Designing a nanobody against ribosomal protein L33-A

The target is L33-A, a protein of the eukaryotic 60S ribosomal subunit. The site combines its N-terminal loop with a face of strands where hydrophobic side chains lie beside positively charged ones.

Target sequence: MGSTRLYSKGRVLGHKRAKRNTRPNTSLIQIEGVTTKEDAQFYLGKRVAYVYKAKREVQGSKVRVIWGRVTRPHGNSGVVKSKFRSNLPPRAFGESVRVMLYPSTV

Starting nanobody sequence: EVQLVESGGGVVQPGGSLRLSCAASGFTLNDYDMSWVRQAPGKGPEWVSSILKNTNLALYADSVKGRFTISRDNSKNTLYLQMNSLRPEDTALYYCARDDFDKSKGYADVSSQGTLVTVSS

Predicted starting complex, target first:
Amino acid sequence: MGSTRLYSKGRVLGHKRAKRNTRPNTSLIQIEGVTTKEDAQFYLGKRVAYVYKAKREVQGSKVRVIWGRVTRPHGNSGVVKSKFRSNLPPRAFGESVRVMLYPSTV
Amino acid sequence: EVQLVESGGGVVQPGGSLRLSCAASGFTLNDYDMSWVRQAPGKGPEWVSSILKNTNLALYADSVKGRFTISRDNSKNTLYLQMNSLRPEDTALYYCARDDFDKSKGYADVSSQGTLVTVSS
């Protein structure tokens, strides 16, 4: 059994606010090792997890997850746009996310 | 030496349950993210579930959410996967994997050999 890739690591670069607060925010994610728009194509549709520590416990843990999904490439440098189920907190800028390798295209 | 040794696989009927175990030696489970991965015959590896280091926070693939439960017993240094409501499509080689999100690039750095789960009438 060789080494298994579980996810790709990404970093939150920033986000675009919708003009109206009726849409989830779009966040810009730089995926490690992805430097071109072509390489970013593989990740379209993949789930993204932002894992963070909150101040209050919920169900015995201060650690929370905000789920999102890669929607499309941003520019030609391998950055992607992702939509999250709820707004990422301001502290998320520069933080790491897990870009999951599902759903599979095969 | 760092090792992961899994057990608990076998043959079950659809709708049945199994609990897989993954015993760790040479490191403390709670210091790492731990995952279950499966590989069906003729297919590539599929991530199933993870439990994050220093927490009880579990992540699940959509295909198993609500049916499988990952857990960790720190006193026995053992990872578990409780699999309920098993279906034929859950048939696969199941193995556990270690990862450190702060240091890795998303690859498991230690994996077990795997235990076969067959769901068949």

Every structure and effect described here comes from computer prediction, and none is measured. Numbering is sequential along each chain and follows no antibody scheme.

At the start, the binder's CDR3 loop runs along target S3 to Y7, while binder L57 and L59, in the CDR2 region, cover target V63, R64, V65 and W67. Each design makes substitutions in the reference, meaning the best binder so far.

Design 1. What do D99->E and F101->W do in CDR3?

Result: The design is predicted to bind more weakly. In the reference, binder D99 hydrogen bonds to target Y7, and binder F101 lies among target Y7, K9, S96, V97 and R98. The larger replacements may crowd this area, but the variant has no reliable pose to confirm it.

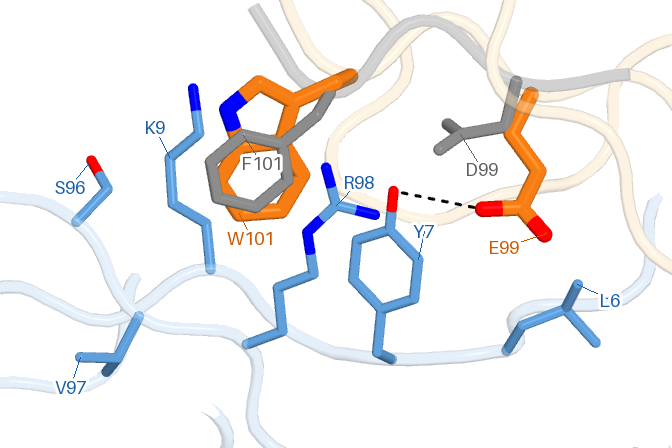
D99->E and F101->W near target Y7, K9 and R98, with old side chains gray, new ones orange and target residues blue. In every panel, a dashed line is a polar contact in that particular model; the description keeps to bonds found in a majority of the models.

Design 2. How does L59->Y fare in the CDR2 region?

Result: It is expected to hurt. Binder L59 rests against target V65 and W67. A rigid ring with a polar tip may fit this hydrophobic patch less well, though the new binding position is uncertain.

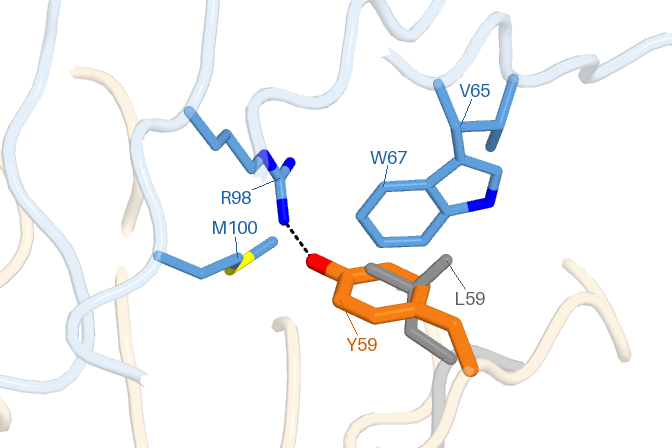
L59->Y beside target V65, W67, R98 and M100.

Design 3. What happens with F101->N alone?

Result: Weaker binding is predicted. The complex cannot be modelled with confidence, but a small polar amide probably cannot replace the broad surface that the binder's ring offers to target Y7 and the long side chains of K9 and R98.

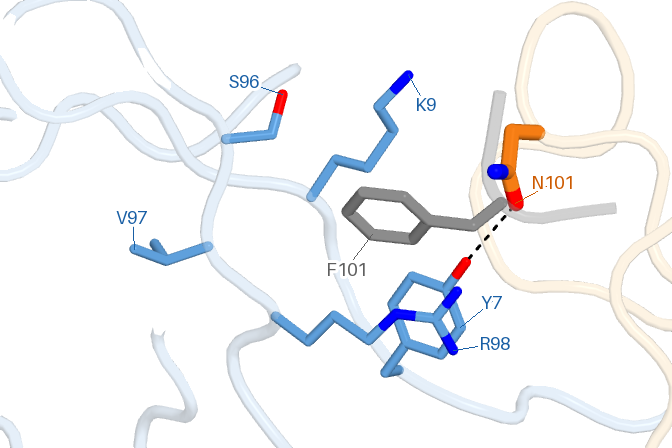
F101->N among target Y7, K9, S96, V97 and R98.

Design 4. What follows from K105->R and Y107->M in CDR3?

Result: The design is predicted to bind more tightly and becomes the reference. Binder R105 keeps the salt bridge to target E32, and adds packing against target K9 and a backbone hydrogen bond to R5. Binder M107 gives up tyrosine's hydrogen bond to target R5 but lies along S3, T4 and R5, suggesting that a flexible chain follows this loop well. Elsewhere, contacts form with target Y102 and P103, while hydrogen bonds from binder Y95 and F101 disappear. Neither substitution can be credited alone.

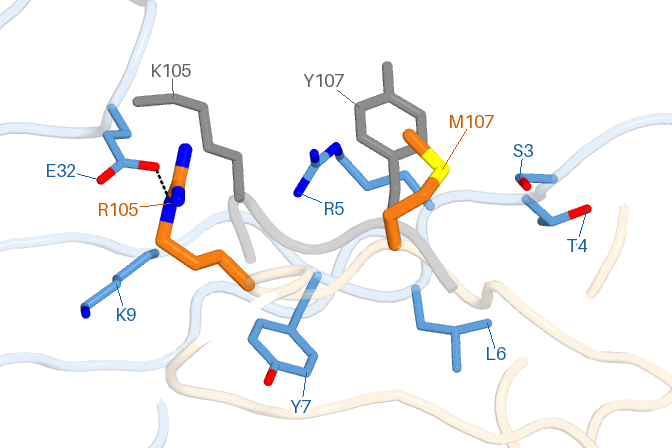
K105->R and Y107->M with target S3, T4, R5, K9 and E32.

Design 5. How do L57->F and L59->M affect the CDR2 side?

Result: The pair is expected to help, and both enter the reference. Binder F57 holds on to target V63 and R64 and also reaches V65. Binder M59 stays against target W67 and shifts from V65 to V51, while binder L52 loses its packing. Together, the ring and the flexible chain may cover this largely hydrophobic patch better.

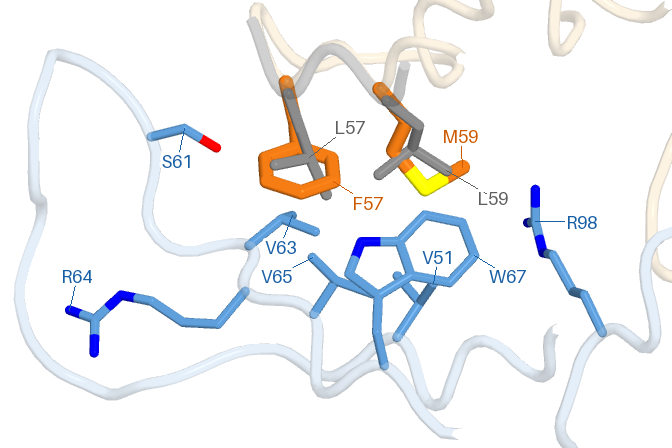
L57->F and L59->M with target V51, V63, R64, V65 and W67.

Design 6. What does R105->S change?

Result: Predicted binding is about the same, and the reference keeps R105. Serine loses the packing against target K9 and replaces the salt bridge to E32 with a hydrogen bond, while the backbone bond to R5 persists. New backbone hydrogen bonds from binder F101 and S104 to target K9 may compensate. A positive charge here appears dispensable.

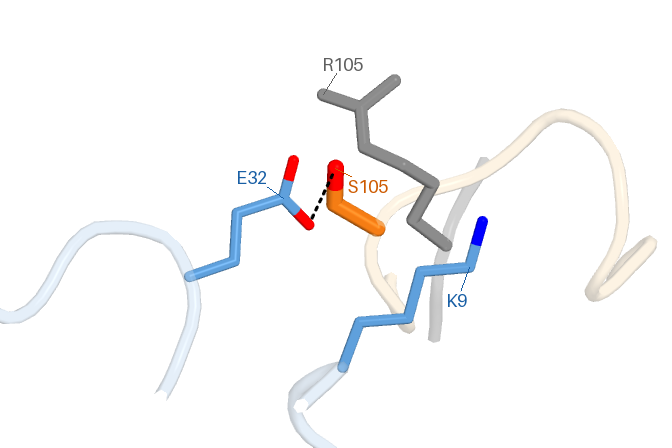
R105->S near target K9 and E32.

Design 7. What comes of pairing F57->L with D99->T?

Result: The design is predicted to bind far more weakly and is set aside. Binder L57 touches target V63 but no longer R64 or V65. Binder T99 exchanges aspartate's contacts with target Y7 for packing against target L6, which binder A108 stops touching. The lost ring is a plausible cause, but this design alone cannot separate the substitutions.

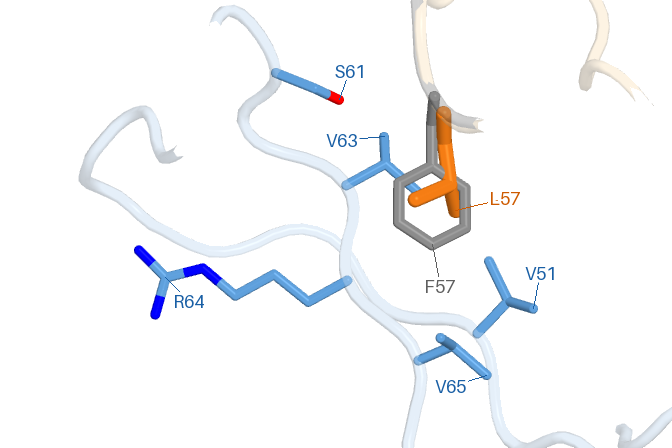
F57->L beside target V63, R64 and V65.

Design 8. How does CDR3 respond to F101->L and G106->Q?

Result: They are expected to hurt greatly. In the reference, binder F101 lies against target Y7, K9, S96 and R98, and binder G106 pairs its backbone with target L6. Removing the ring and adding a side chain at the glycine could disturb both areas, although no dependable pose emerges.

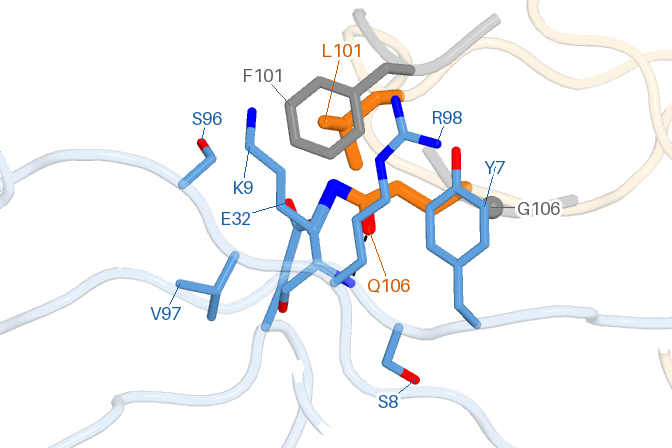
F101->L and G106->Q near target Y7, K9, E32 and R98.

Design 9. What about S104->E with G106->F?

Result: Much weaker binding is predicted. Binder S104 only grazes target R5, whereas glutamate forms a salt bridge to target K9 but also nears the negative E32. Binder F106 meets target K9 but lacks glycine's backbone bond to L6, and the bond from binder R105 to target R5 also goes. The new contacts apparently do not repay these costs.

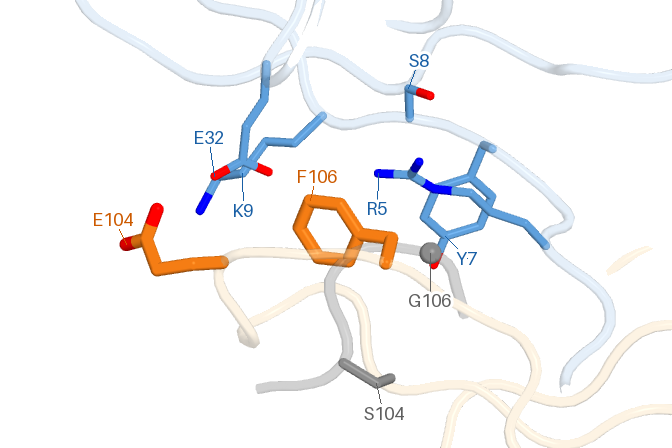
S104->E and G106->F with target R5, K9 and E32.

Design 10. What is the effect of L52->I and R105->A?

Result: The pair is expected to hurt. Binder position 52 hardly meets the target with either side chain. Binder A105 retains the backbone bond to target R5 but loses K9 and E32. Unlike serine, alanine cannot offer E32 a side-chain hydrogen bond, which may matter, though I52 could also contribute.

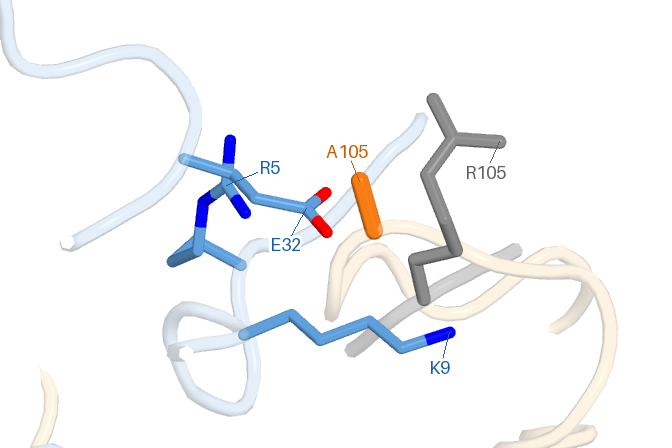
R105->A near target R5, K9 and E32.

Design 11. How do F101->Y and S104->W fare?

Result: This design is predicted to bind more weakly. Binder Y101 keeps target Y7 and R98 but loses K9 and S96, and binder W104 finds no lasting partner. The positive charge of binder R105 also comes close to target K9. Either the added hydroxyl or the bulky tryptophan may shift the loop.

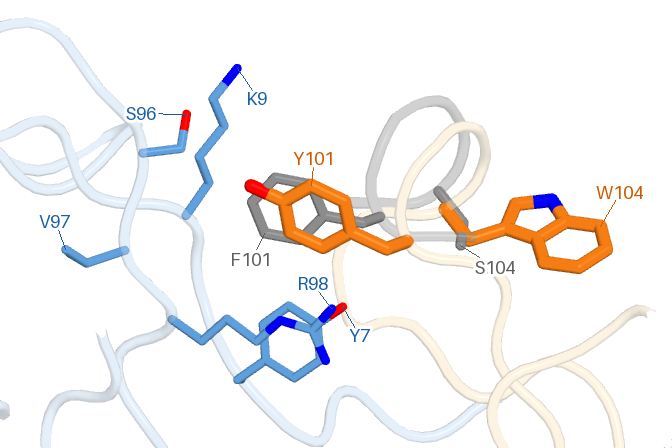
F101->Y and S104->W with target Y7, K9, S96 and R98.

Design 12. What do R105->W and M107->E bring?

Result: Predicted binding is far weaker. Binder W105 lies against target K9 and S96 but gives up E32. Binder E107 trades methionine's packing along target S3 to R5 for a hydrogen bond to S3 and a salt bridge to R5. These polar bonds, which compete with water, may be worth less than the lost contacts.

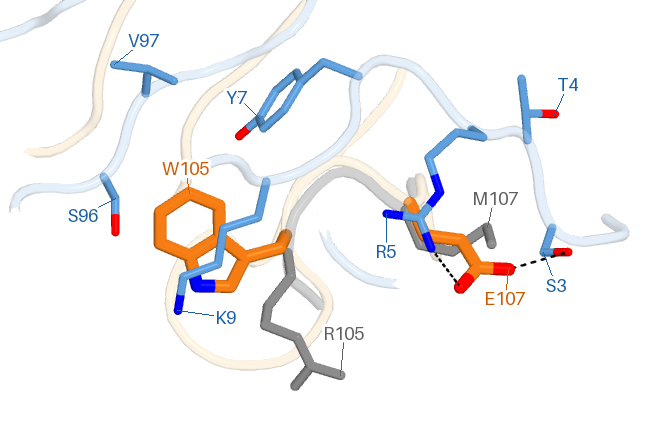
R105->W and M107->E with target S3, R5, K9 and S96.

Design 13. What does G106->M do by itself?

Result: It is expected to hurt severely. Methionine makes no stable contact, and backbone hydrogen bonds vanish between binder 106 and target L6 and between binder R105 and target R5. Glycine probably permits a backbone shape or close approach that larger residues prevent, consistent with designs 8 and 9.

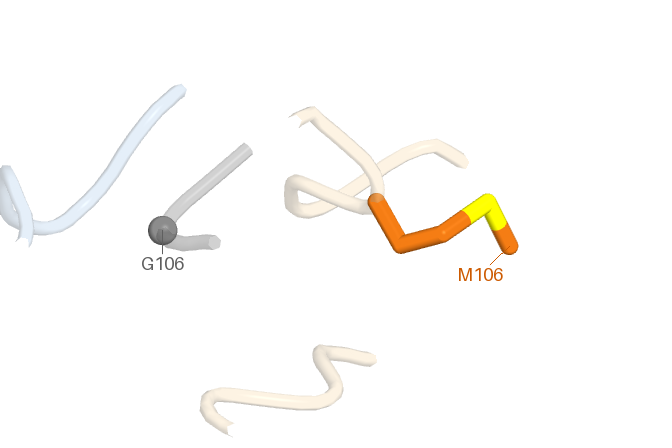
G106->M, with the old binder laid onto the new pose and no target residue near enough to draw.

Design 14. What happens when L52->D joins R105->I?

Result: The design is predicted to bind far more weakly, and its placement is unreliable. Aspartate puts a charge where binder L52 skirts hydrophobic target V51 and V63 as well as R98, and isoleucine cannot reproduce arginine's salt bridge to target E32. Either could be responsible.

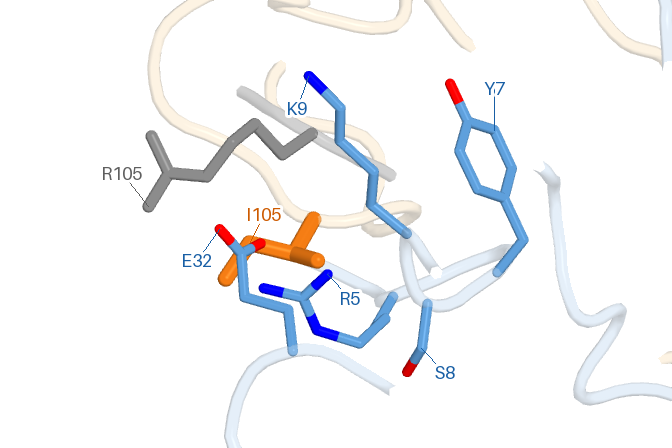
R105->I near target R5, K9 and E32, with the variant laid onto the reference pose.

Design 15. How does D99->T fare alone?

Result: It is predicted to bind more tightly and becomes the reference. Binder 99 gives up its hydrogen bond and packing with target Y7 to rest against L6, a hydrophobic neighbour that may suit threonine's methyl group better than a charge. Binder V37 also reaches target L6, and binder D62 gains a salt bridge to target R85, although binder R105 nears the like charge of target K9. Design 7 differs from this one only by F57->L, so its loss points to the ring at 57.

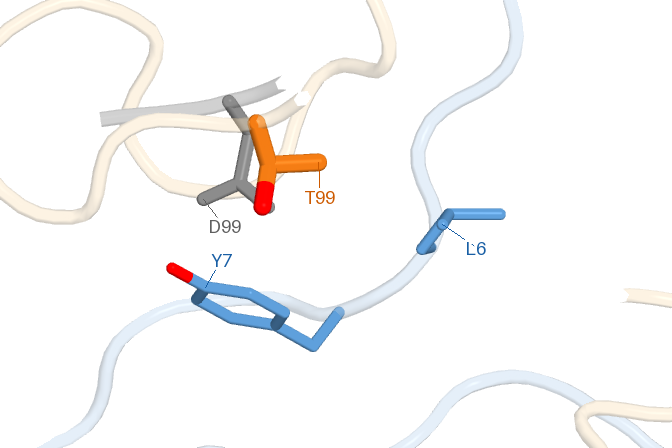
D99->T beside target L6 and Y7.

Design 16. What follows from F101->I and M107->H?

Result: A large loss in binding is predicted. Binder I101 gains a backbone hydrogen bond to target Y7 but loses S96. Binder H107 hydrogen bonds to target R5 but loses T4. Binder R105 also gives up its backbone bond to target R5 and its packing against K9, suggesting that the new shapes seat CDR3 less well despite gains elsewhere.

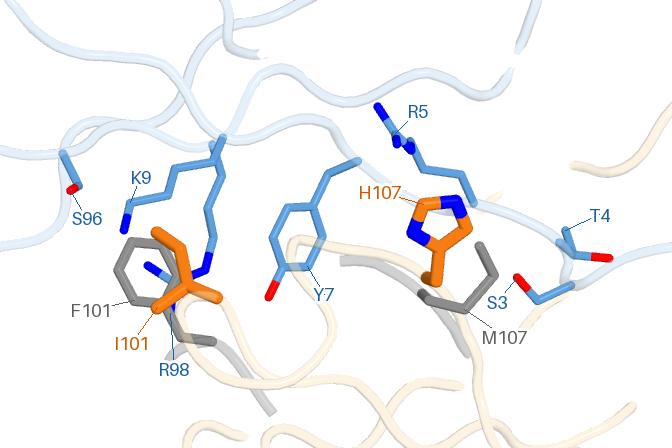
F101->I and M107->H with target T4, R5, Y7, K9 and S96.

Design 17. What is the effect of R105->I with A108->Y?

Result: The pair is expected to hurt greatly. In the reference, binder A108 pairs its backbone with target T4 and touches L6. Tyrosine may be too large there, and binder I105 has no polar side chain for target E32. Without a trustworthy pose, both explanations are tentative.

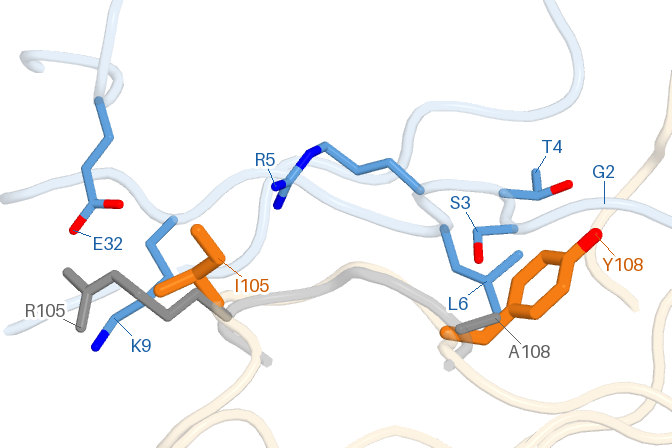
R105->I and A108->Y near target T4, L6 and E32, with the variant laid onto the reference pose.

Design 18. How do S35->R and F101->D fare?

Result: The design is predicted to bind much more weakly, with no clear placement on the target. Binder S35 only brushes target L6, where a long charged chain may fit poorly. Aspartate at binder 101 removes the ring, and nearby target K9 and R98 do not appear to rescue the pair.

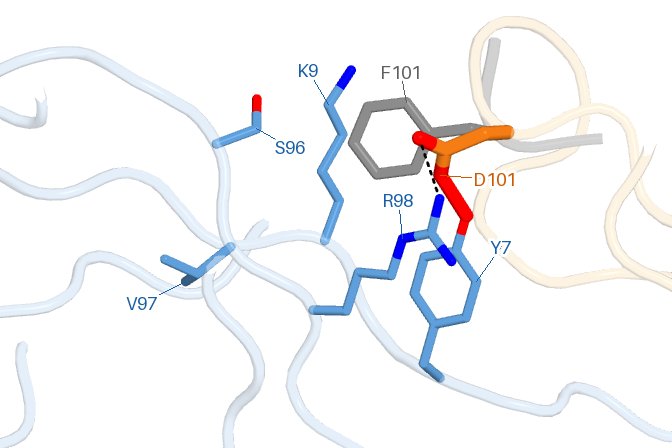
F101->D among target Y7, K9, S96 and R98.

Design 15 is the best overall, carrying L57->F, L59->M, D99->T, K105->R and Y107->M. It is predicted to bind far more tightly than the start, and its interface is modelled with confidence.

Final sequence: EVQLVESGGGVVQPGGSLRLSCAASGFTLNDYDMSWVRQAPGKGPEWVSSILKNTNFAMYADSVKGRFTISRDNSKNTLYLQMNSLRPEDTALYYCARTDFDKSRGMADVSSQGTLVTVSS

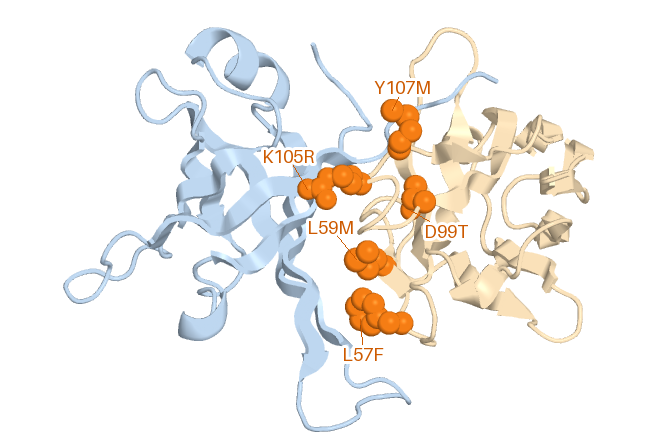
The final complex, with the target pale blue, the binder pale orange and side chains that differ from the start as orange spheres.

Along this target's N-terminal loop, the predictions favor close backbone pairing supported by nonpolar packing. That means glycine at binder 106 and threonine at 99, with flexible M107 and small A108 supported only by paired substitutions. At binder 105, arginine and serine do about equally well, and each offers target E32 a polar partner.

On the target's strands, the predictions favor phenylalanine at binder 57 and 101, with methionine at 59 accompanying F57. Binder D33 and D62 supply salt bridges and W47 adds packing, though these positions are untested. The changes to avoid are a large side chain at binder 106, leucine in place of F57, tyrosine at 59 and replacement of F101. Every design that alters F101 is predicted to bind more weakly, although only asparagine is tested alone.